Design review of an antibody Fv against an IrrE N-terminal-like domain-containing protein

The starting design paired a heavy and a light variable domain against this target, whose sequence may be one domain of a larger protein.

Target: MKFKNAKGEKFDIEFRKPNKRFFGEDCDGYCTAKRVVINPDRTDQTQLNTIIHEVAHAFFWDKKEYEIKRYADTMSRLLYNELKWRKSIDKSKEK

Starting design: VH: QVQLKESGPGLVQPSQTLSLTCTVSGFDLEYYGVNWVRQATGRGLEWMGGVNRDGIKAYNSALKSRLTITRDTSKSQVFLKMHSLQSEDTATYYCARGRGYSSHTINAMDAWGQGTTVTVSS VL: DIQMTQSPASLSASLGETVTIECRASEDIDDFLAWYQQKPGKSPQLLIYNADVLGTGVPSRFSGSGSGTQYSLKINSLQSEDVASYFCQHAVGIHQTFGGGTKLELK

Backbone model:
Amino acid sequence: MKFKNAKGEKFDIEFRKPNKRFFGEDCDGYCTAKRVVINPDRTDQTQLNTIIHEVAHAFFWDKKEYEIKRYADTMSRLLYNELKWRKSIDKSKEK
Amino acid sequence: QVQLKESGPGLVQPSQTLSLTCTVSGFDLEYYGVNWVRQATGRGLEWMGGVNRDGIKAYNSALKSRLTITRDTSKSQVFLKMHSLQSEDTATYYCARGRGYSSHTINAMDAWGQGTTVTVSS
Amino acid sequence: DIQMTQSPASLSASLGETVTIECRASEDIDDFLAWYQQKPGKSPQLLIYNADVLGTGVPSRFSGSGSGTQYSLKINSLQSEDVASYFCQHAVGIHQTFGGGTKLELK
């Protein structure tokens, strides 16, 4: 999955467990200069929050962590809790 | 404008403690990490340690027992103390800004100070 | 600790040539690799981070490539101002290490 920030810089979004040697066991995700990594071993609500959080870092690199966190917490609450947005389930993979 | 400047004594005696200050401007230590790197004359670069934007420290394992890095974000300063100096600690010492990931690690150094030369006389 | 092995230790090349410098990590570093240029008497400057992302203001004749344990810095169309030492660095975690450096000279 790919996106560009406001400067047109390209990013990949990858769903994989962060390397625990570098990030430890409790990392939900991170953002680098070229990718956003989202830990898939989290709830859908946590993954939504983390996606918003790390993509916001890709757009607003020099904002403080608390500003990004408040933005992500607000957006995930509005989308997940208030508007009931949910991840689509691929029914072809159910058994 | 992003600037880093190292300051401290140029000459130190063996077994003494080195104290260096990195004064930064044009950026906030709460957004960027700072690393210390040294280079003996005609030699390669050695990462000594650093402090990330959350205040988490990391040290080169070979230096960890005698090295302390601290910071004062309100003064825009990062400090290095290194005990038990020897002649092989003679080098140019740099501080450098880390270009961050979202908060977890010290990163590639996208701005460097001019360096300060420290000589450990025997 | 992750060890960074850089090769060659030195090289000579002519203006306009393409040169490649190699960097090998002792384990997978997940593209957390940077390249630096240090001109004589100057501080190092960032060229490339995350293996292949150019730093701000870096000429496009510089490029990075690789993954896992093997990485390369390429200089197309060598210029006289490219005479410098080049260093790779493992750029994440608590075990940050520079390669031994490559000194580039003109023939």

All structures and binding changes described here are computational predictions, not observations. Numbering is sequential along each chain, and residues not marked heavy or light are the target's.

The light chain faced a basic surface, with light Glu27 forming a salt bridge to Arg21, light Asp30 to Arg16 and Arg35, light Asp31 to Lys34 and Arg35, and light Asp52 to Lys34. Light Ile2, Phe32 and Val92 together covered Phe22, Phe23 and Tyr30. Heavy Glu30 and Tyr31 met the loop around Lys64, while CDR-H3 lay against Phe23, Cys27 and Thr32. Each mutant was built on and compared with the reference, the best design up to that point.

Mutant 1 changed heavy tyrosine 31 to serine, heavy threonine 105 to serine and light aspartate 30 to asparagine, and was predicted to bind more weakly. It could not be placed reliably on the target, so its contacts were unknown. Removing the ring that lay on Asp62 and Lys64, or the charge that paired with Arg16 and Arg35, could have been responsible.

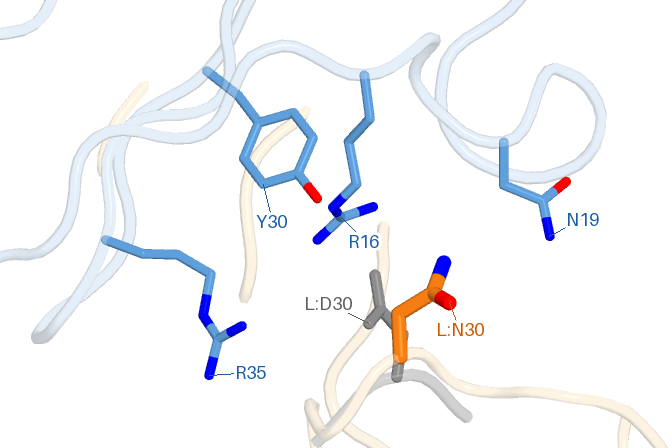
Light aspartate 30 to asparagine near Arg16 and Arg35, with the old side chain gray, the new one orange and target residues blue. Only one of the repeated predictions is pictured each time, with dashes for its possible hydrogen bonds; some don't hold up in repeat predictions, and the text doesn't count them.

Mutant 2 changed heavy histidine 104 to lysine, in CDR-H3, and left predicted affinity about the same. The lysine rested on Phe23 and Cys27 as the histidine had, suggesting that its hydrocarbon stem could stand in for the ring. The reference was kept.

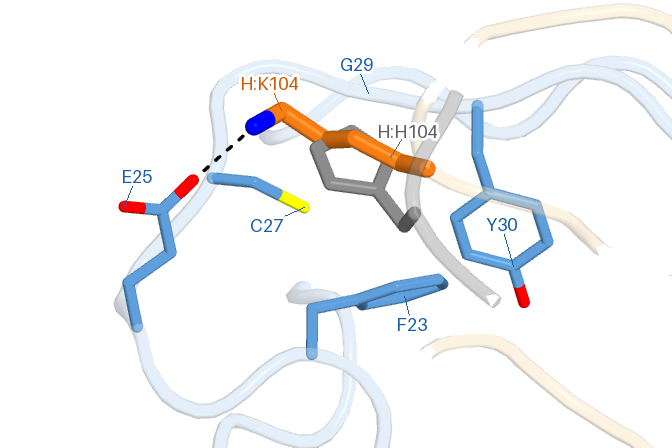
Heavy histidine 104 to lysine near Phe23 and Cys27.

Mutant 3 changed light asparagine 50 to glutamate, in CDR-L2, and was predicted to strengthen binding. The asparagine had engaged only Lys34, through packing and a backbone hydrogen bond. Glutamate kept both, and added hydrogen bonds to Thr32 and the Ala33 backbone and a salt bridge to Arg35. Its reach and charge apparently outweighed the loss of light Asp31's own bridge to Arg35. This became the reference.

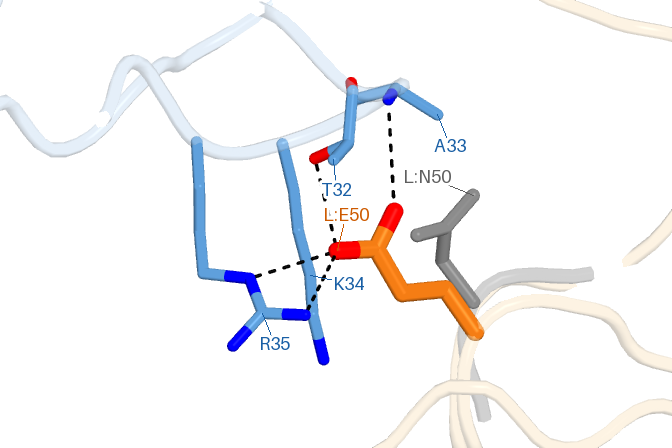
Light asparagine 50 to glutamate beside Thr32, Ala33, Lys34 and Arg35.

Mutant 4 changed light aspartate 30 to histidine, in CDR-L1, and predicted affinity fell. The histidine hydrogen-bonded to Asn19 and touched Phe22, but the salt bridges to Arg16 and Arg35 and a backbone hydrogen bond to Arg35 were gone. Although light Asp31 regained Arg35, a largely neutral ring seemed a poor substitute for a carboxylate between two arginines.

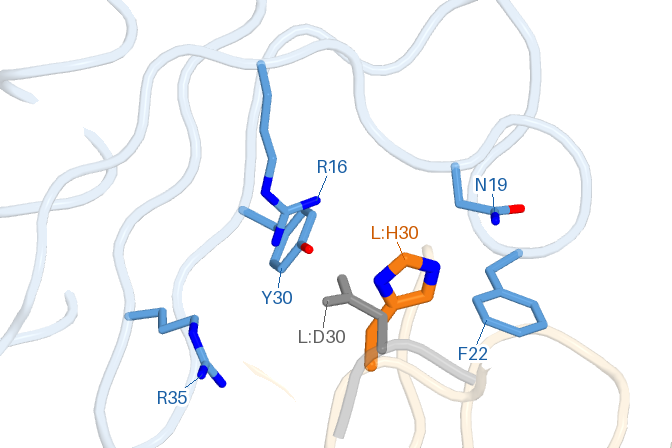
Light aspartate 30 to histidine among Arg16, Asn19, Phe22 and Arg35.

Mutant 5 changed heavy tyrosine 32 to isoleucine, heavy serine 103 to arginine and light aspartate 52 to glutamate, with little net effect on predicted binding. Where the serine had only grazed Glu65, arginine formed salt bridges to Glu54 and Glu65 and a hydrogen bond to His53. The isoleucine lost the tyrosine's contact with Trp61, and light Glu52 kept the bridge to Lys34. Gains and losses may have cancelled, and the reference stood.

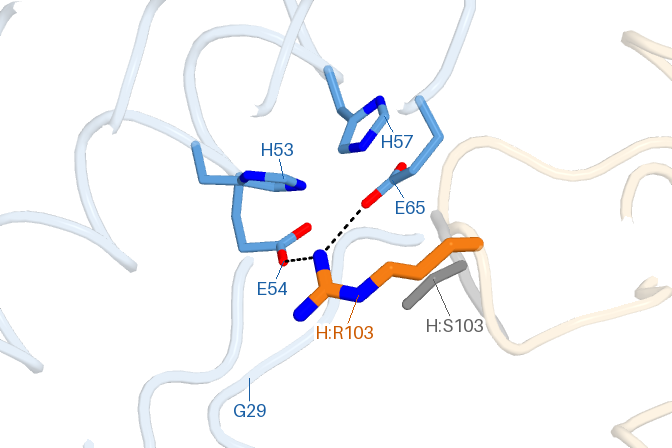
Heavy serine 103 to arginine near His53, Glu54 and Glu65.

Mutant 6 changed heavy tyrosine 31 to lysine, light glutamate 50 to tyrosine and light valine 92 to phenylalanine, and was expected to reduce affinity. Light Tyr50 still lay on Thr32 and Lys34 but lacked the glutamate's bonds to Thr32, Ala33 and Arg35. Heavy Lys31 traded packing on Asp62 and Lys64 for a salt bridge to Asp62, while light Phe92 stayed on Phe22 and Phe23. The missing carboxylate was a plausible cause, though not tested separately.

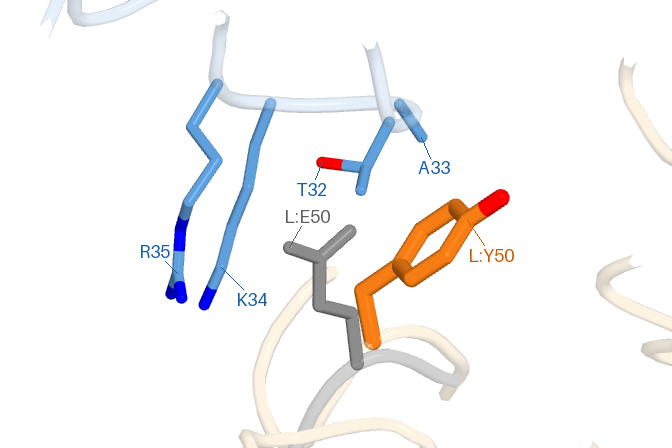
Light glutamate 50 to tyrosine beside Thr32, Lys34 and Arg35.

Mutant 7 changed light valine 53 to isoleucine, in CDR-L2, and was predicted to bind more tightly. In the reference the valine only brushed Lys34, whereas isoleucine packed against both Ala33 and Lys34. The extra carbon probably closed a small gap over this loop. Heavy His104 lost contact with Cys27, but the mutant became the reference.

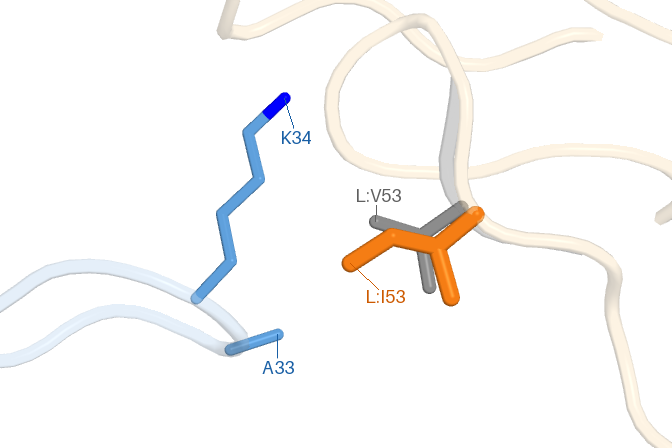
Light valine 53 to isoleucine beside Ala33 and Lys34.

Mutant 8 changed heavy glutamate 30 to aspartate, in CDR-H1, and predicted affinity held roughly level. Both acids lay against Lys64 and formed a salt bridge with it, perhaps because the flexible lysine could accommodate either length. The change was not carried forward.

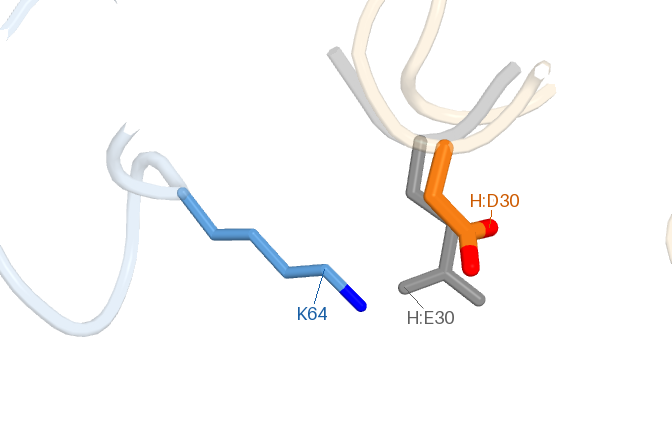
Heavy glutamate 30 to aspartate beside Lys64.

Mutant 9 changed heavy serine 103 to proline and was predicted to bind about as well as the reference. The serine had no lasting contact with the target, and the proline ring settled against Glu65. That contact alone appeared to be worth little, and the serine stayed.

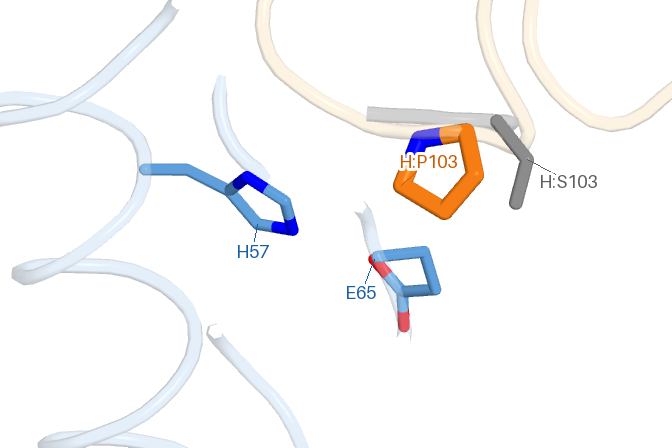
Heavy serine 103 to proline near His57 and Glu65.

Mutant 10 changed heavy tyrosine 31 to phenylalanine, light glutamate 50 to asparagine and light valine 92 to proline, and was predicted to destabilize the complex. Light Asn50 again reached only Lys34, and light Pro92 held Phe22 but lost Phe23. Heavy Phe31 kept the packing on Asp62 and Lys64 and added Lys63. Undoing the gain of mutant 3 was the likeliest cause, although the other changes could have contributed.

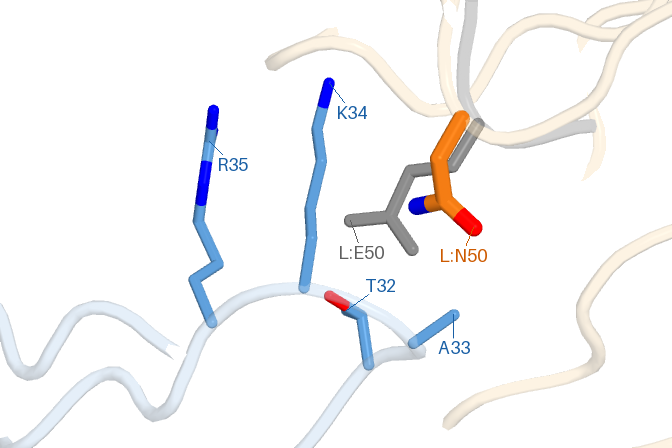
Light glutamate 50 to asparagine beside Thr32, Lys34 and Arg35.

Mutant 11 changed heavy serine 103 to proline, heavy histidine 104 to lysine and heavy alanine 108 to glycine, and predicted affinity rose. The proline met Glu65 and the lysine packed on Phe23, which the histidine had by then only skimmed. Neither residue at heavy 108 held the target. Elsewhere, heavy Tyr31 and Arg99 gained hydrogen bonds to the backbones of Asp62 and Trp61 respectively, while heavy Tyr32 and Arg53 loosened from Trp61.

The proline and lysine had each been neutral alone, so the glycine or the combination may have reseated CDR-H3, but no single change could be credited. All three entered the reference.

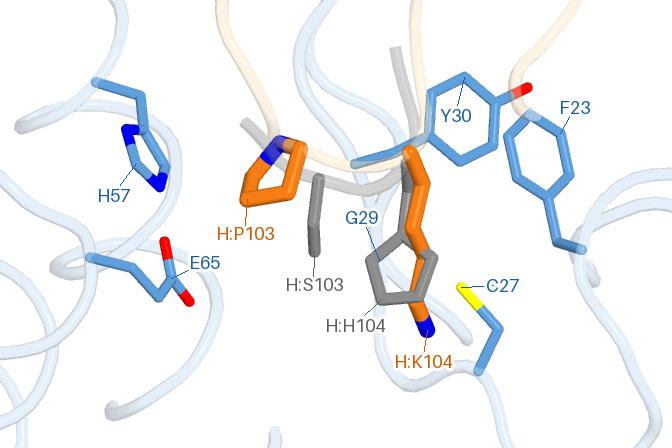
Heavy histidine 104 to lysine and heavy serine 103 to proline near Phe23 and Glu65.

Mutant 12 changed heavy serine 102 to asparagine, in CDR-H3, and was predicted to weaken binding. The serine had packed on Tyr30, bonded to the Cys31 backbone through both its own backbone and its hydroxyl, and hydrogen-bonded to Glu54. Asparagine kept only glancing contact with these residues, probably because the site was too snug for a larger side chain.

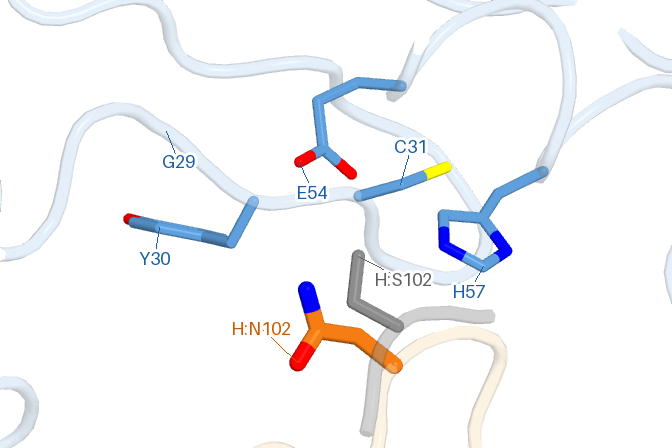
Heavy serine 102 to asparagine among Tyr30, Cys31 and Glu54.

Mutant 13 changed heavy threonine 105 to tyrosine, also in CDR-H3, and was expected to reduce affinity. The threonine had sat on Phe23 and Tyr30 and hydrogen-bonded to the Cys31 backbone. Tyrosine gave up those contacts and lay on Thr32 and Trp61, while heavy Arg99 lost its hold on Trp61. The ring seemed too large for the threonine's site and may have displaced the arginine.

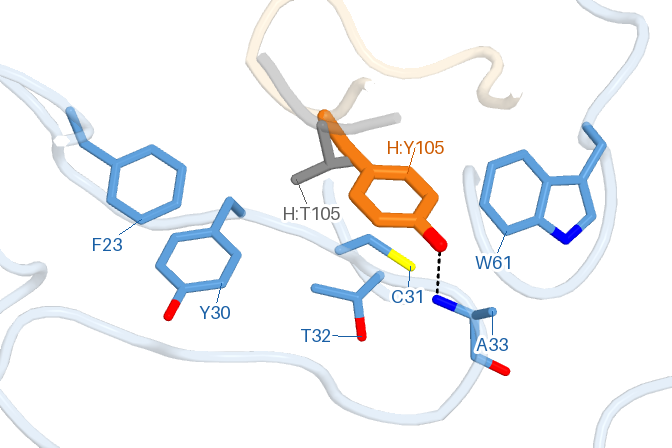
Heavy threonine 105 to tyrosine among Phe23, Tyr30, Cys31, Thr32 and Trp61.

Mutant 14 changed heavy arginine 53 to lysine, heavy serine 102 to threonine and heavy lysine 104 to tyrosine, and predicted affinity dropped. Heavy 53 made only marginal contact either way, and heavy Tyr104 remained on Phe23. Heavy Thr102 lost the serine's hydrogen bonds, and heavy Tyr101 came away from Phe11 and Ala58. As in mutant 12, crowding at heavy 102 was a reasonable explanation, though here it was not isolated.

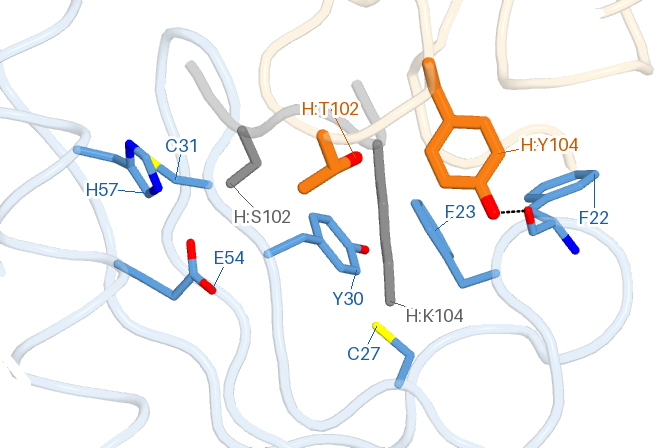
Heavy serine 102 to threonine and heavy lysine 104 to tyrosine near Phe23, Tyr30, Cys31 and Glu54.

Mutant 15 changed heavy tyrosine 32 to histidine, in CDR-H1, and was predicted to bind more weakly. The tyrosine had only just reached Trp61 and the histidine made no stable contact, so direct contacts explained little. The effect may have been indirect, since heavy Tyr31 and Arg99 lost their hydrogen bonds to the target backbone, although heavy Arg53 gained others.

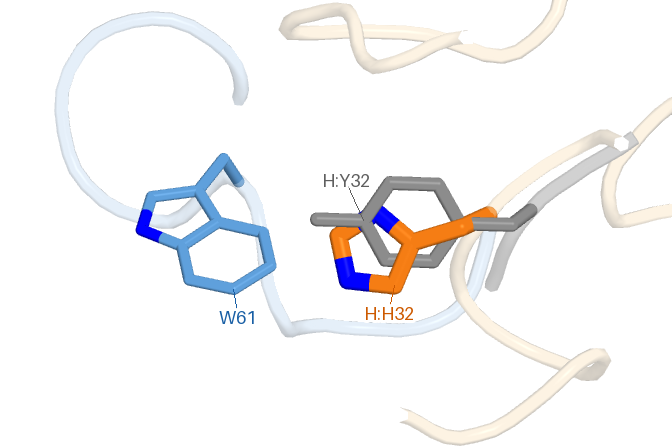
Heavy tyrosine 32 to histidine near Trp61.

Mutant 16 changed heavy proline 103 to serine, heavy lysine 104 to histidine and light glutamate 50 to asparagine, and was predicted to weaken binding sharply. These returns to starting residues kept the contact with Phe23 but removed that with Glu65 and the glutamate's bonds to Thr32, Ala33 and Arg35. Heavy Tyr31 and Arg99 also lost their bonds to the target backbone. The large drop probably reflected losses on both chains, which retaining heavy Gly108 did not prevent.

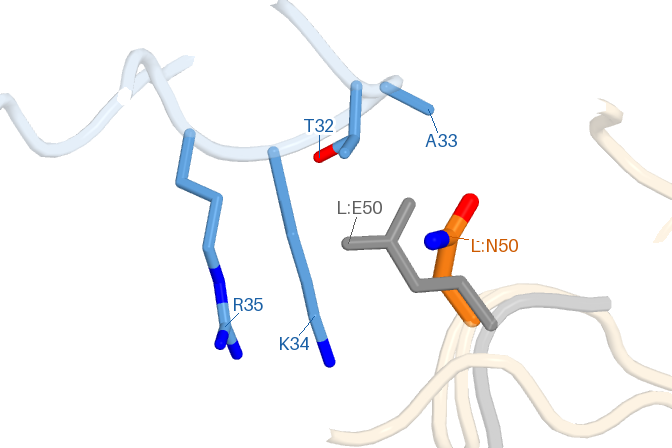
Light glutamate 50 to asparagine near Thr32, Ala33, Lys34 and Arg35.

The best design overall was mutant 11, which carried light Glu50 and Ile53 with heavy Pro103, Lys104 and Gly108. Its interface was modelled with confidence, and it was predicted to bind far more tightly than the starting design.

Final design: VH: QVQLKESGPGLVQPSQTLSLTCTVSGFDLEYYGVNWVRQATGRGLEWMGGVNRDGIKAYNSALKSRLTITRDTSKSQVFLKMHSLQSEDTATYYCARGRGYSPKTINGMDAWGQGTTVTVSS VL: DIQMTQSPASLSASLGETVTIECRASEDIDDFLAWYQQKPGKSPQLLIYEADILGTGVPSRFSGSGSGTQYSLKINSLQSEDVASYFCQHAVGIHQTFGGGTKLELK

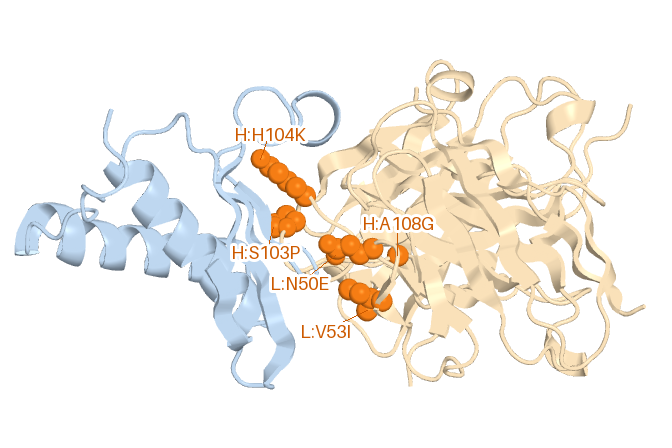
The whole final complex, with the target pale blue, the binder pale orange and side chains that differ from the start as orange spheres.

On the light chain, the predictions favored acids facing the target's basic surface, above all aspartate at light 30 for Arg16 and Arg35 and glutamate at light 50 for the stretch from Thr32 to Arg35. They also favored isoleucine at light 53 over Ala33 and Lys34. Light Phe32 and Val92 covered Phe22 and Phe23, though neither was varied alone.

On the heavy chain, they favored small hydroxyl side chains, serine at heavy 102 and threonine at heavy 105, to bond with the Cys31 backbone. Next to these, the unvaried heavy Tyr101 packed broadly between Phe11 and Trp61. Heavy Pro103, Lys104 and Gly108 were favored as a set, tyrosines were best kept at heavy 31 and 32, and either acid served at heavy 30. The changes to avoid were removing the charge at light 30 or 50, enlarging heavy 102 or 105, and trading an established hydrogen-bond network for new packing.